# An antibody Fv against the ribosomal protein bS18 alanine N-acetyltransferase

The target is the [ribosomal protein bS18]-alanine N-acetyltransferase from Pseudomonadota.

Target sequence: MDESMSALPTPPANARPARRQARLEVRFEALTLARLDAVLAVEQSAYPNPWTRGNFTDAIASGYQAQVLMAGEHLLGYFVAMMGVDEVHLLNITVAPAFQRQGWARVLLDALTLWARRRGAQWLWLEVRVSNLRAQHVYQAQGFRCVGERKRYYPAAQGGWREDAMIMSLAL

Starting design: VH: QVQLVQSGAEVKKPGASVKVSCKASGYTLTFVATHWVRQAPGQRLEWMGDIKPLLNYQGYNQKFKGRVTITRDTSASTAYMELSSLRSEDTAVYYCARRYFKRIDSWGQGTLVTVSS VL: DIVMTQSPLSLPVTPGEPASISCRSRQSPVYKDGMKYIAWYLQKPGQSPQLLIYKVSRRFSGVPDRFSGSGSGTDFTLKISRVEAEDVGVYYCFQSSISSPTFGGGTKLEIK

Here is the predicted structure of the unmutated complex.
């Protein structure tokens, strides 16, 4: 239950510079209750500690910025972000396992960044496991910087010690 | 619109425990931190601890040395603070508060806990 | 824990006159992002605290513009340009940049 948190490690998204992937015509759509079964299937396949249905329904009910990235009928990924007056907190960003390592994490982050800038946000924030070096590299390539830590934030993957979170931010 | 409503005043003897509840409305506890702060009569505000968004992860002020337990029940929209091994110096008003984008911007009405020997 | 020291402890003011409250941090309260998470709260008699200023100088929604915050290094100031009767209460500075969050000792603002 408590394993489903903002800035959960994205699956190994394409941490390398994007290369010419298969050409896909893509679009963003609102993450609605109608899409939730598909989103949950991806979420459960992407993480050992996935968000629950209740976490997604709470985010939707709270009016958070929640978007899915689609190619035809394929769900490529999604993000959920909480809005403040001048700050945005990225709560979840996920690329479906079948589409990882193809640059889609960057596409999701670019869309979020553009939207945040239009709303006048000055900062984006996220948490990421200190052990998730691939996600950290993806965030760093987008201009995120480490700005702190939260001790023992994440549940242990194998029933050991809880893992620290790196806090990263992006100036907009 | 945002409101935090706390449980009523309590009178306790030394050595007992107290559990204060904080029911949130106008937002969900799931995605924001809930903080607990106390104020003894005539004293400054004193941070006790918090519970982080989504994860069951707490931070505590070491002054209380494991006597404080902070929890939440998101299905009931309620956060809790339990203080054990009460002493007379624990007599205080206890507040819950939400932390929204690194600032505490909404407070409960406070719960007076009186510990009399 | 980082100590936040406020002065004065008591501040009697004639209505319409300015007031200035100081808060000093023992260490520079800079978070890794370069920002200082310094806030000011007012606790009116019999009430819960209410947020006035965050991030050193940002006025919270609904707070009158007679309240302003400033600071550099370890020294922070809350100013009230013209004190009104409704401003009576105890003012607290608060840091949440480093270590456990801590409140200052408070400054009681009173009408002369």
């Amino acid at each position: 239950m408590d394993e489903s948190m903002s800035a959960l490690p994205t699956p190994p998204a394409n941490a390398r510079p994007a290369r010419r992937q298969a050409r896909l015509e893509v679009r963003f759509e609102a993450l609605t209750l109608a899409r939730l079964d598909a989103v949950l299937a991806v979420e459960q396949s992407a993480y050992p500690n996935p968000w629950t249905r209740g976490n997604f329904t709470d985010a939707i009910a709270s009016g958070y910025q929640a978007q899915v990235l689609m190619a035809g009928e394929h769900l490529l990924g999604y993000f959920v972000a909480m809005m403040g007056v001048d700050e945005v907190h990225l709560l979840n960003i996920t690329v479906a396992p079948a589409f990882q390592r193809q640059g889609w994490a960057r596409v999701l982050l670019d869309a979020l960044t553009l939207w945040a800038r239009r709303r006048g946000a000055q900062w984006l924030w996220l948490e990421v496991r200190v052990s998730n070096l691939r996600a950290q590299h993806v965030y760093q390539a987008q201009g995120f910087r480490c700005v702190g830590e939260r001790k023992r934030y994440y549940p242990a993957a194998q029933g050991g010690w809880r893992e620290d979170a790196m806090i990263m931010s992006l100036a907009l | 619109q945002v409101q935090l409503v706390q449980s009523g005043a309590e009178v306790k003897k030394p050595g007992a425990s107290v559990k204060v509840s904080c029911k949130a409305s106008g937002y969900t506890l799931t995605f924001v931190a809930t903080h607990w702060v106390r104020q003894a009569p005539g004293q400054r505000l004193e941070w006790m601890g918090d519970i982080k968004p989504l994860l069951n992860y707490q931070g505590y002020n070491q002054k209380f040395k494991g006597r404080v337990t902070i929890t939440r029940d998101t299905s009931a929209s309620t956060a809790y603070m339990e203080l054990s091994s009460l002493r007379s110096e624990d007599t205080a008003v206890y507040y819950c508060a939400r932390r929204y984008f690194k600032r505490i911007d909404s407070w409960g009405q406070g719960t007076l806990v009186t510990v009399s020997s | 824990d980082i100590v936040m020291t406020q002065s004065p402890l008591s501040l009697p003011v004639t209505p319409g006159e300015p007031a200035s409250i100081s808060c000093r941090s023992r260490q520079s309260p800079v978070y890794k992002d370069g920002m200082k998470y310094i806030a000011w709260y007012l606790q009116k008699p019999g009430q819960s605290p209410q947020l006035l200023i965050y991030k050193v100088s940002r006025r919270f929604s609904g707070v009158p513009d007679r309240f302003s915050g400033s600071g550099s290094g370890t020294d922070f100031t809350l100013k009230i340009s013209r004190v009104e009767a409704e401003d009576v209460g105890v003012y607290y500075c608060f840091q949440s940049s480093i270590s456990s969050p801590t409140f200052g000792g408070g400054t009681k603002l009173e009408i002369k």

In the starting design, heavy Phe31 nestles among target Trp51, Tyr64 and Leu91, while heavy CDR-H2 lies along the target loop around Tyr153. CDR-H3 and the light chain cover the strands carrying target Glu87, Trp123, Trp125 and Val147. Numbering is sequential along each chain.

All structures and outcomes here are computed, not measured.

## The heavy-chain loops

Q: Step 1 makes heavy Lys52Asn and Arg103Lys. Lys52 grazes target Arg150 and Tyr153, and Arg103 grazes target Val85. What happens?

A: The design ranks far higher and becomes the running best. Asn52 hydrogen-bonds to target Tyr153, while Lys103 has no stable contact. That bond and the removal of a positive charge near target Arg150 probably help, though neither mutation is tested alone.

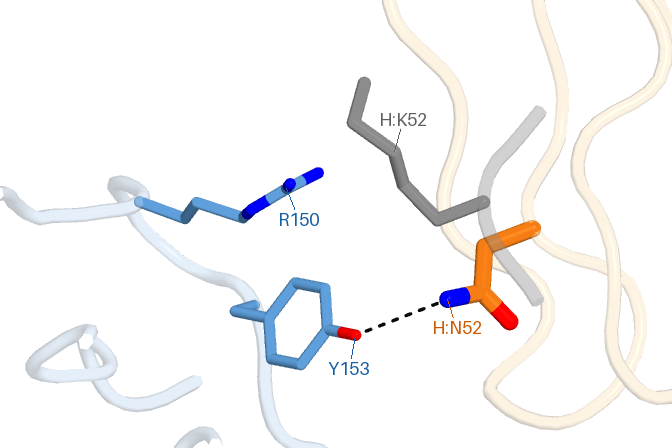
Heavy Lys52Asn beside target Arg150 and Tyr153, with the old side chain gray, the new one orange and target residues blue. Throughout, dashed lines are the polar contacts of just the one model drawn; the discussion ignores those that don't recur across predictions.

Q: Heavy Thr28 touches target Asp58 and hydrogen-bonds to Ser62; heavy Leu55 rests on target Tyr153 and Tyr154. How does step 2, Thr28Asn with Leu55Asn, fare?

A: Predicted binding is greatly reduced, so both are dropped. The model cannot place the antibody reliably, leaving no contacts to explain the loss.

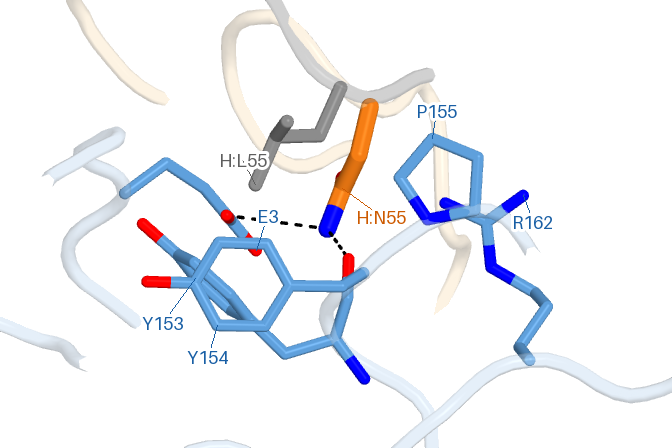
Heavy Leu55Asn with target Tyr153, Tyr154 and Arg162.

Q: Step 3 combines heavy Thr30Val, heavy Leu54Arg and light Arg58His. Thr30 hydrogen-bonds to target Asp58, Leu54 lies against target Trp51 and Asn55, and Arg58 pairs with target Asp86. What follows?

A: The design ranks far lower and is discarded. Its placement is uncertain, so the cause stays open.

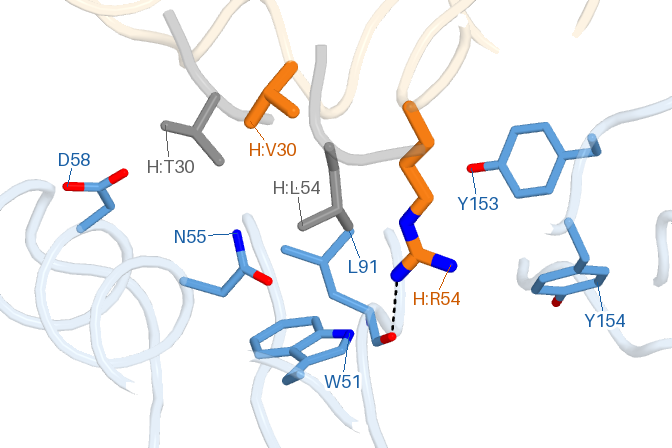
Heavy Leu54Arg and Thr30Val near target Trp51, Asn55 and Asp58.

Q: Heavy Lys102 only brushes target Glu87 and Trp125. What does Lys102Leu do in step 4?

A: Predicted affinity rises, giving a new running best. Leu102 packs against target Trp125, and the antibody shifts, bringing light Tyr31 onto target Cys146 and Val147. A nonpolar side chain probably suits this aromatic surface better than a charge.

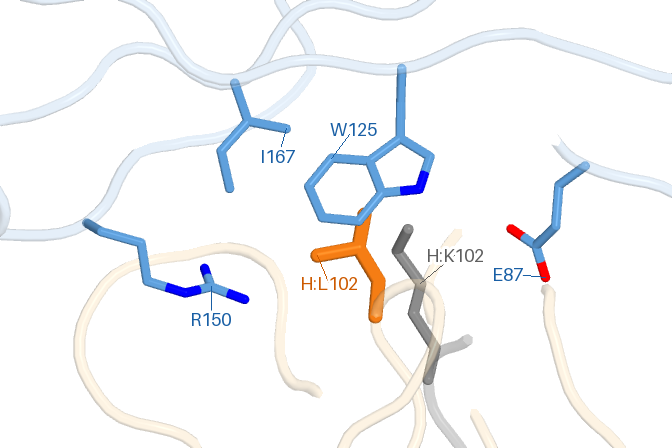
Heavy Lys102Leu with target Glu87, Trp125 and Ile167.

## The target's tyrosine loop and neighboring surfaces

Q: Step 5 makes heavy Leu55Asn, light Tyr37Met and light Lys55Leu. The old residues touch the target's Tyr153 loop, Val147 and Trp123, respectively. How does it rank?

A: It ranks lower and is set aside. Heavy Asn55 hydrogen-bonds to the backbone of target Tyr153, but both light-chain replacements make little contact. Lost packing at any of these sites could be responsible.

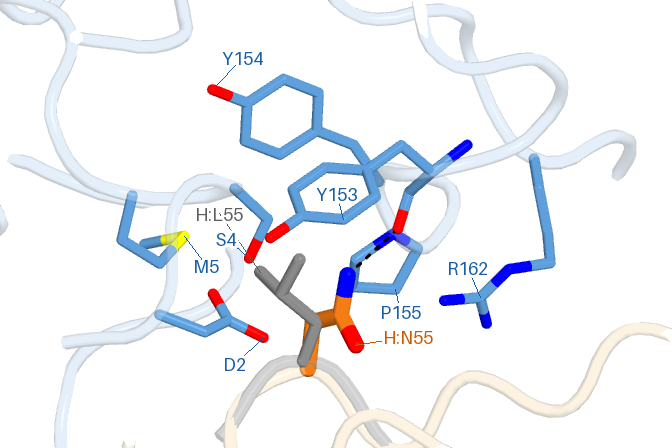
Heavy Leu55Asn beside target Met5, Tyr153 and Tyr154.

Q: Step 6 makes heavy Leu54Ile, heavy Phe101Ser and light Ser97Gly. Leu54 touches target Trp51, Phe101 spans target Met82, His89 and Trp125, and Ser97 bonds backbone to backbone with target Glu149. What results?

A: The modelled interface deteriorates sharply, and none is kept. Ile54 and Gly97 preserve their contacts, but Ser101 reaches only target Glu87. Losing the broad ring is the likeliest cause.

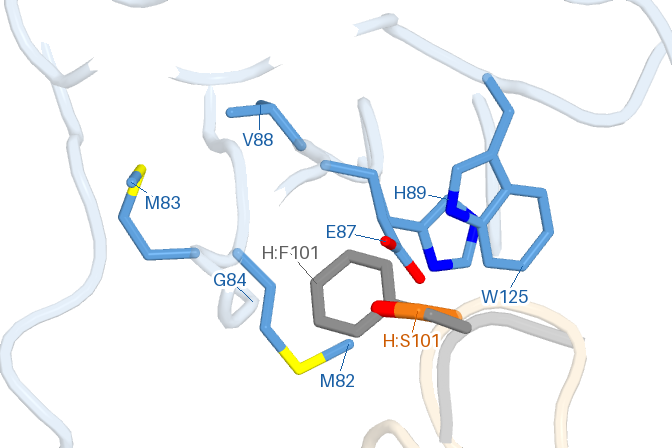
Heavy Phe101Ser among target Met82, Glu87, His89 and Trp125.

Q: Heavy Phe31 fills the hollow by target Trp51, Tyr64 and Leu91; heavy Leu55 meets target Met5, Tyr153 and Tyr154. What of step 7, Phe31Asn with Leu55Ile?

A: Predicted affinity falls steeply, so the running best stands. Ile55 keeps both tyrosines. Asn31 touches target Tyr64 and hydrogen-bonds to the target Asn55 backbone, probably a poor exchange for the ring's packing.

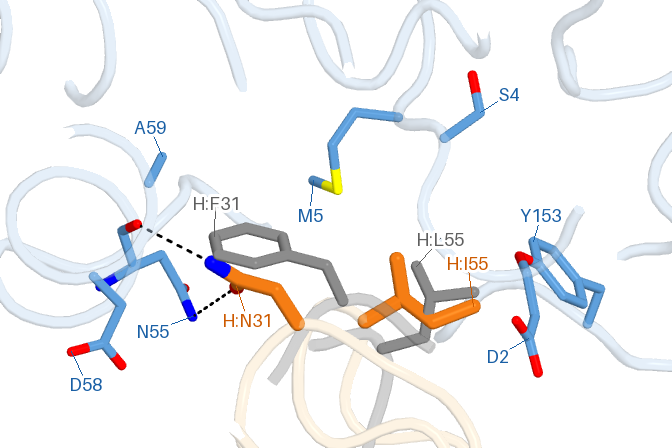
Heavy Phe31Asn and Leu55Ile with target Asn55, Ala59 and Tyr153.

Q: Step 8 pairs heavy Leu55Trp, on the same tyrosines, with light Ser99Pro, where the backbone bonds to target Glu149. What is the effect?

A: Predicted binding is essentially unchanged, and neither is adopted. The antibody shifts and Trp55 also reaches target Asn49, Trp51 and Pro155, while Pro99 loses the backbone bond. Gains and losses may cancel.

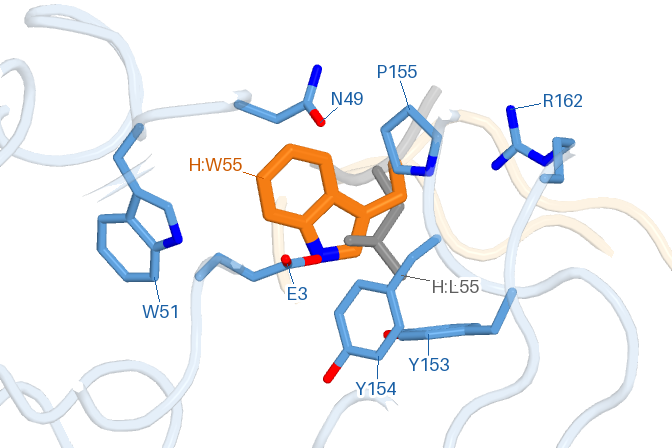
Heavy Leu55Trp with target Asn49, Trp51, Tyr153 and Pro155.

Q: Step 9 combines heavy Leu55Ile, again on the tyrosine loop, with light Arg58Lys. Arg58 contacts target Asp86, Gln122 and Trp123. Where does this land?

A: It ranks about level, leaving the running best in place. Ile55 still touches target Tyr153, and Lys58 keeps only a hydrogen bond to target Gln122. The salt bridge to target Asp86 seems dispensable, and Phe31Asn now looks like the main cost in step 7.

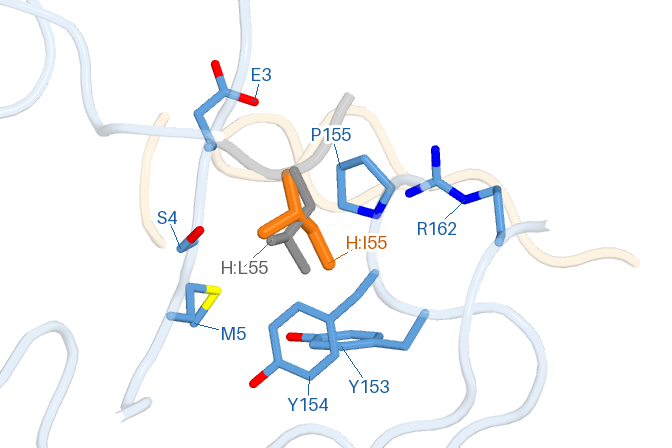
Heavy Leu55Ile near target Tyr153, Tyr154 and Arg162.

## Around target Met82, Asp86 and Glu87

Q: Step 10 makes heavy Val32His, Tyr100Val and Lys103Arg. Val32 and Tyr100 rest on target Met82, while Lys103 has no lasting partner. What happens?

A: The modelled interface improves, and all three enter the running best. His32 stays on target Met82, Val100 grazes target Glu87, and the restored Arg103 forms a salt bridge with that glutamate. Heavy Phe101 moves onto target Trp123 and Val147. The charge pair and repacking may both contribute.

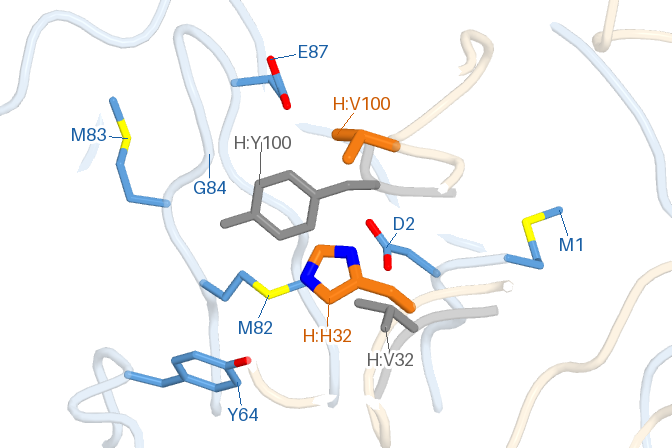
Heavy Val32His and Tyr100Val with target Tyr64, Met82 and Glu87.

Q: Heavy Asp50 has no steady contact, whereas light Tyr54, a framework residue, hydrogen-bonds to target Asp86 and touches Trp123. How do Asp50Glu and Tyr54Asn fare in step 11?

A: Predicted affinity holds about steady, and neither is retained. Glu50 skims target Arg150, and Asn54 only brushes the tyrosine's former partners. Light Tyr37 now touches target Trp123, perhaps compensating.

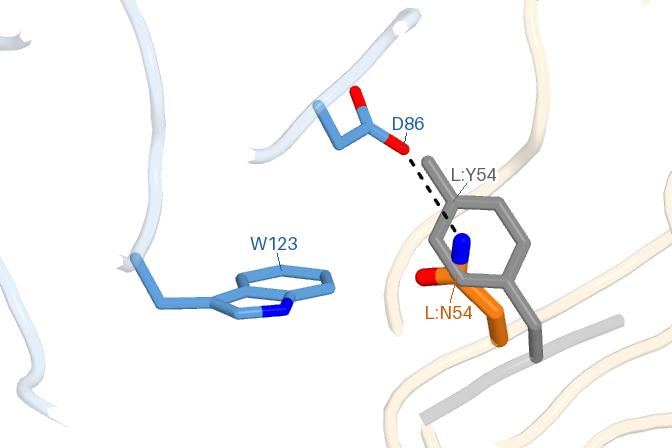
Light Tyr54Asn beside target Asp86 and Trp123.

Q: Heavy Ala33 touches target Met1. What does Ala33Leu do in step 12?

A: Predicted binding is reduced, so alanine stays. Leu33 meets target Arg150, while heavy Leu55 loses target Tyr154 and its backbone bond to Arg162. The extra bulk probably disturbs the neighboring fit.

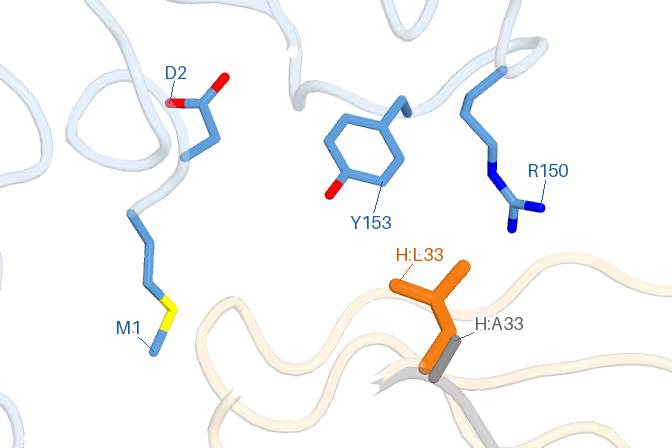
Heavy Ala33Leu with target Met1, Arg150 and Tyr153.

Q: Light Tyr54 and Arg58 both engage target Asp86 and Trp123. What comes of Tyr54Trp with Arg58Asn in step 13?

A: The pair ranks lower and is dropped. Both still touch target Trp123, but the polar bonds to Asp86 disappear and heavy Phe101 leaves target Trp123 and Val147. Each bond was lost earlier without penalty, so their joint loss or the repacking may matter.

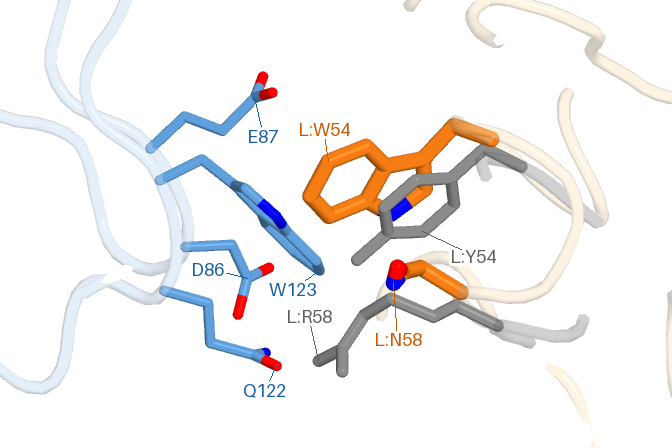
Light Tyr54Trp and Arg58Asn with target Asp86, Glu87 and Trp123.

## The target's strands, helix and adjoining loop

Q: Step 14 makes heavy Phe101Val, heavy Arg103Asn and light Ser96Tyr. Phe101 covers target Trp123, Trp125, Val147 and Ile167, Arg103 pairs with target Glu87, and Ser96 hydrogen-bonds to target Arg150. What follows?

A: Predicted affinity falls, and the running best is unchanged. Tyr96 still bonds to target Arg150, but Asn103 loses the salt bridge and Val101 retains only Trp125 of its old partners. Either loss could explain the decline.

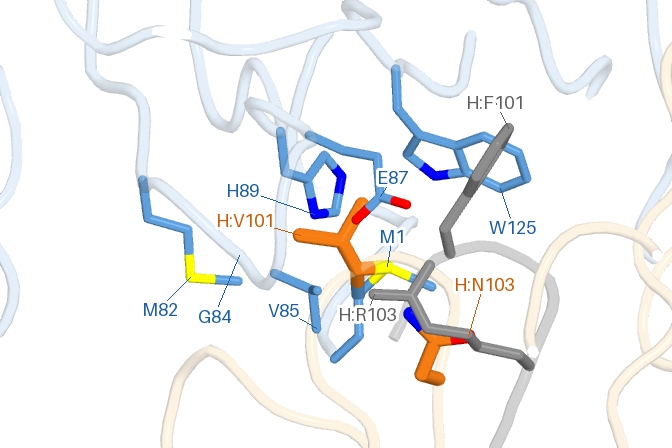
Heavy Phe101Val and Arg103Asn near target Glu87, His89 and Trp125.

Q: Step 15 makes heavy His32Leu, Leu55Tyr and Phe101His, at positions touching the target's Met82, tyrosine loop and Trp123–Trp125 patch, respectively. What is the result?

A: The design ranks far lower and is rejected. Leu32 and Tyr55 keep packing, while His101 turns to hydrogen-bond with target Glu87 and His89. A polar ring may serve poorly here, though the other mutations could share the cost.

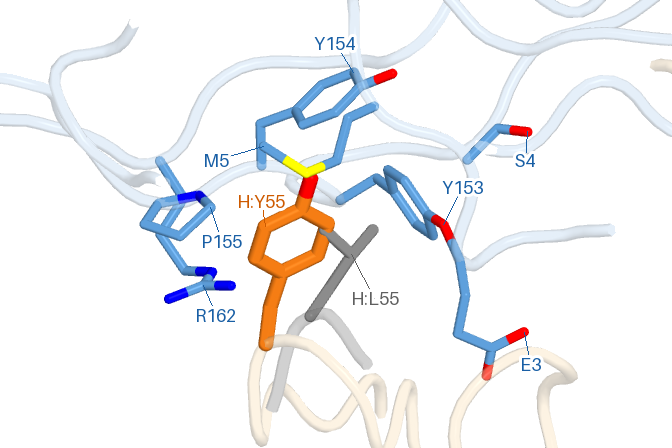
Heavy Leu55Tyr with target Met5, Tyr153, Tyr154 and Pro155.

Q: Heavy Phe31 sits among target Trp51, Ala59, Tyr64, Met82 and Leu91. What does Phe31Ser do alone in step 16?

A: Predicted binding is greatly reduced, so phenylalanine stays. Ser31 merely grazes target Tyr64 and Met82, the antibody shifts, and heavy Leu55 leaves the target tyrosines. The ring appears to anchor the whole arrangement.

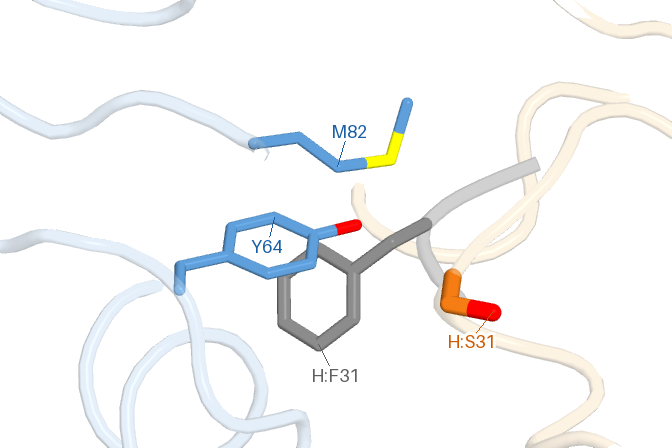
Heavy Phe31Ser with target Tyr64 and Met82, the old binder overlaid on the new pose.

Q: Heavy Tyr57 lies against target Arg152, Tyr153 and Arg162; light Ser99 skims target Glu149 and Arg150. How does step 17, Tyr57Leu with Ser99Asn, fare?

A: The modelled interface deteriorates, and neither is kept. Asn99 touches target Lys151, while Leu57 trades the arginines for target Tyr154 and Pro155, and heavy Leu55 loses target Tyr153. An aromatic ring may suit those arginines better.

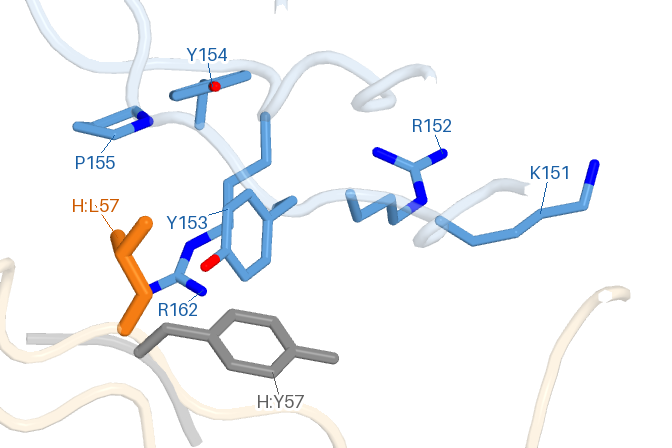
Heavy Tyr57Leu with target Arg152, Tyr153, Pro155 and Arg162.

## What this target wants

The overall best comes from step 10 and ranks far above the start, with a confidently predicted interface. It carries heavy Val32His, Lys52Asn, Tyr100Val and Lys102Leu.

Final design: VH: QVQLVQSGAEVKKPGASVKVSCKASGYTLTFHATHWVRQAPGQRLEWMGDINPLLNYQGYNQKFKGRVTITRDTSASTAYMELSSLRSEDTAVYYCARRVFLRIDSWGQGTLVTVSS VL: DIVMTQSPLSLPVTPGEPASISCRSRQSPVYKDGMKYIAWYLQKPGQSPQLLIYKVSRRFSGVPDRFSGSGSGTDFTLKISRVEAEDVGVYYCFQSSISSPTFGGGTKLEIK

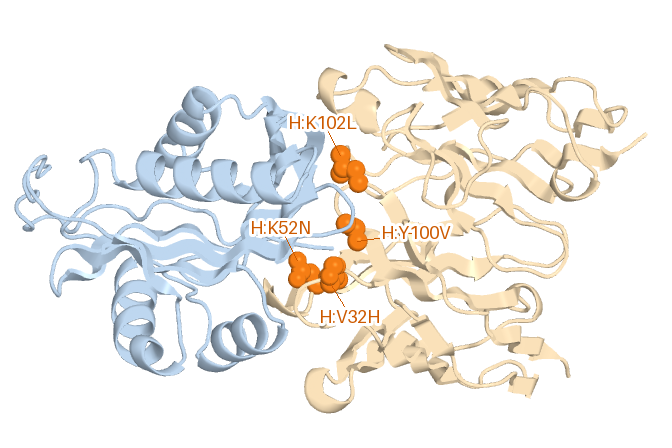
The final complex, with the target pale blue, the binder pale orange and side chains that differ from the start as orange spheres.

The predictions favor phenylalanine at heavy 31, in the hollow by target Trp51 and Tyr64, and leucine over lysine at heavy 102, near target Trp125 and Val147. They also favor phenylalanine at heavy 101, although its replacements always come with other mutations.

Grouped mutations likewise point to asparagine at heavy 52 for target Tyr153, arginine at heavy 103 for target Glu87, and tyrosine at heavy 57. Heavy 55 accepts leucine, isoleucine or tryptophan, and light 54 and 58 each tolerate some change.

The predictions argue against small or polar residues at heavy 31 and 101, added bulk at heavy 33, and giving up broad nonpolar packing for a new hydrogen bond.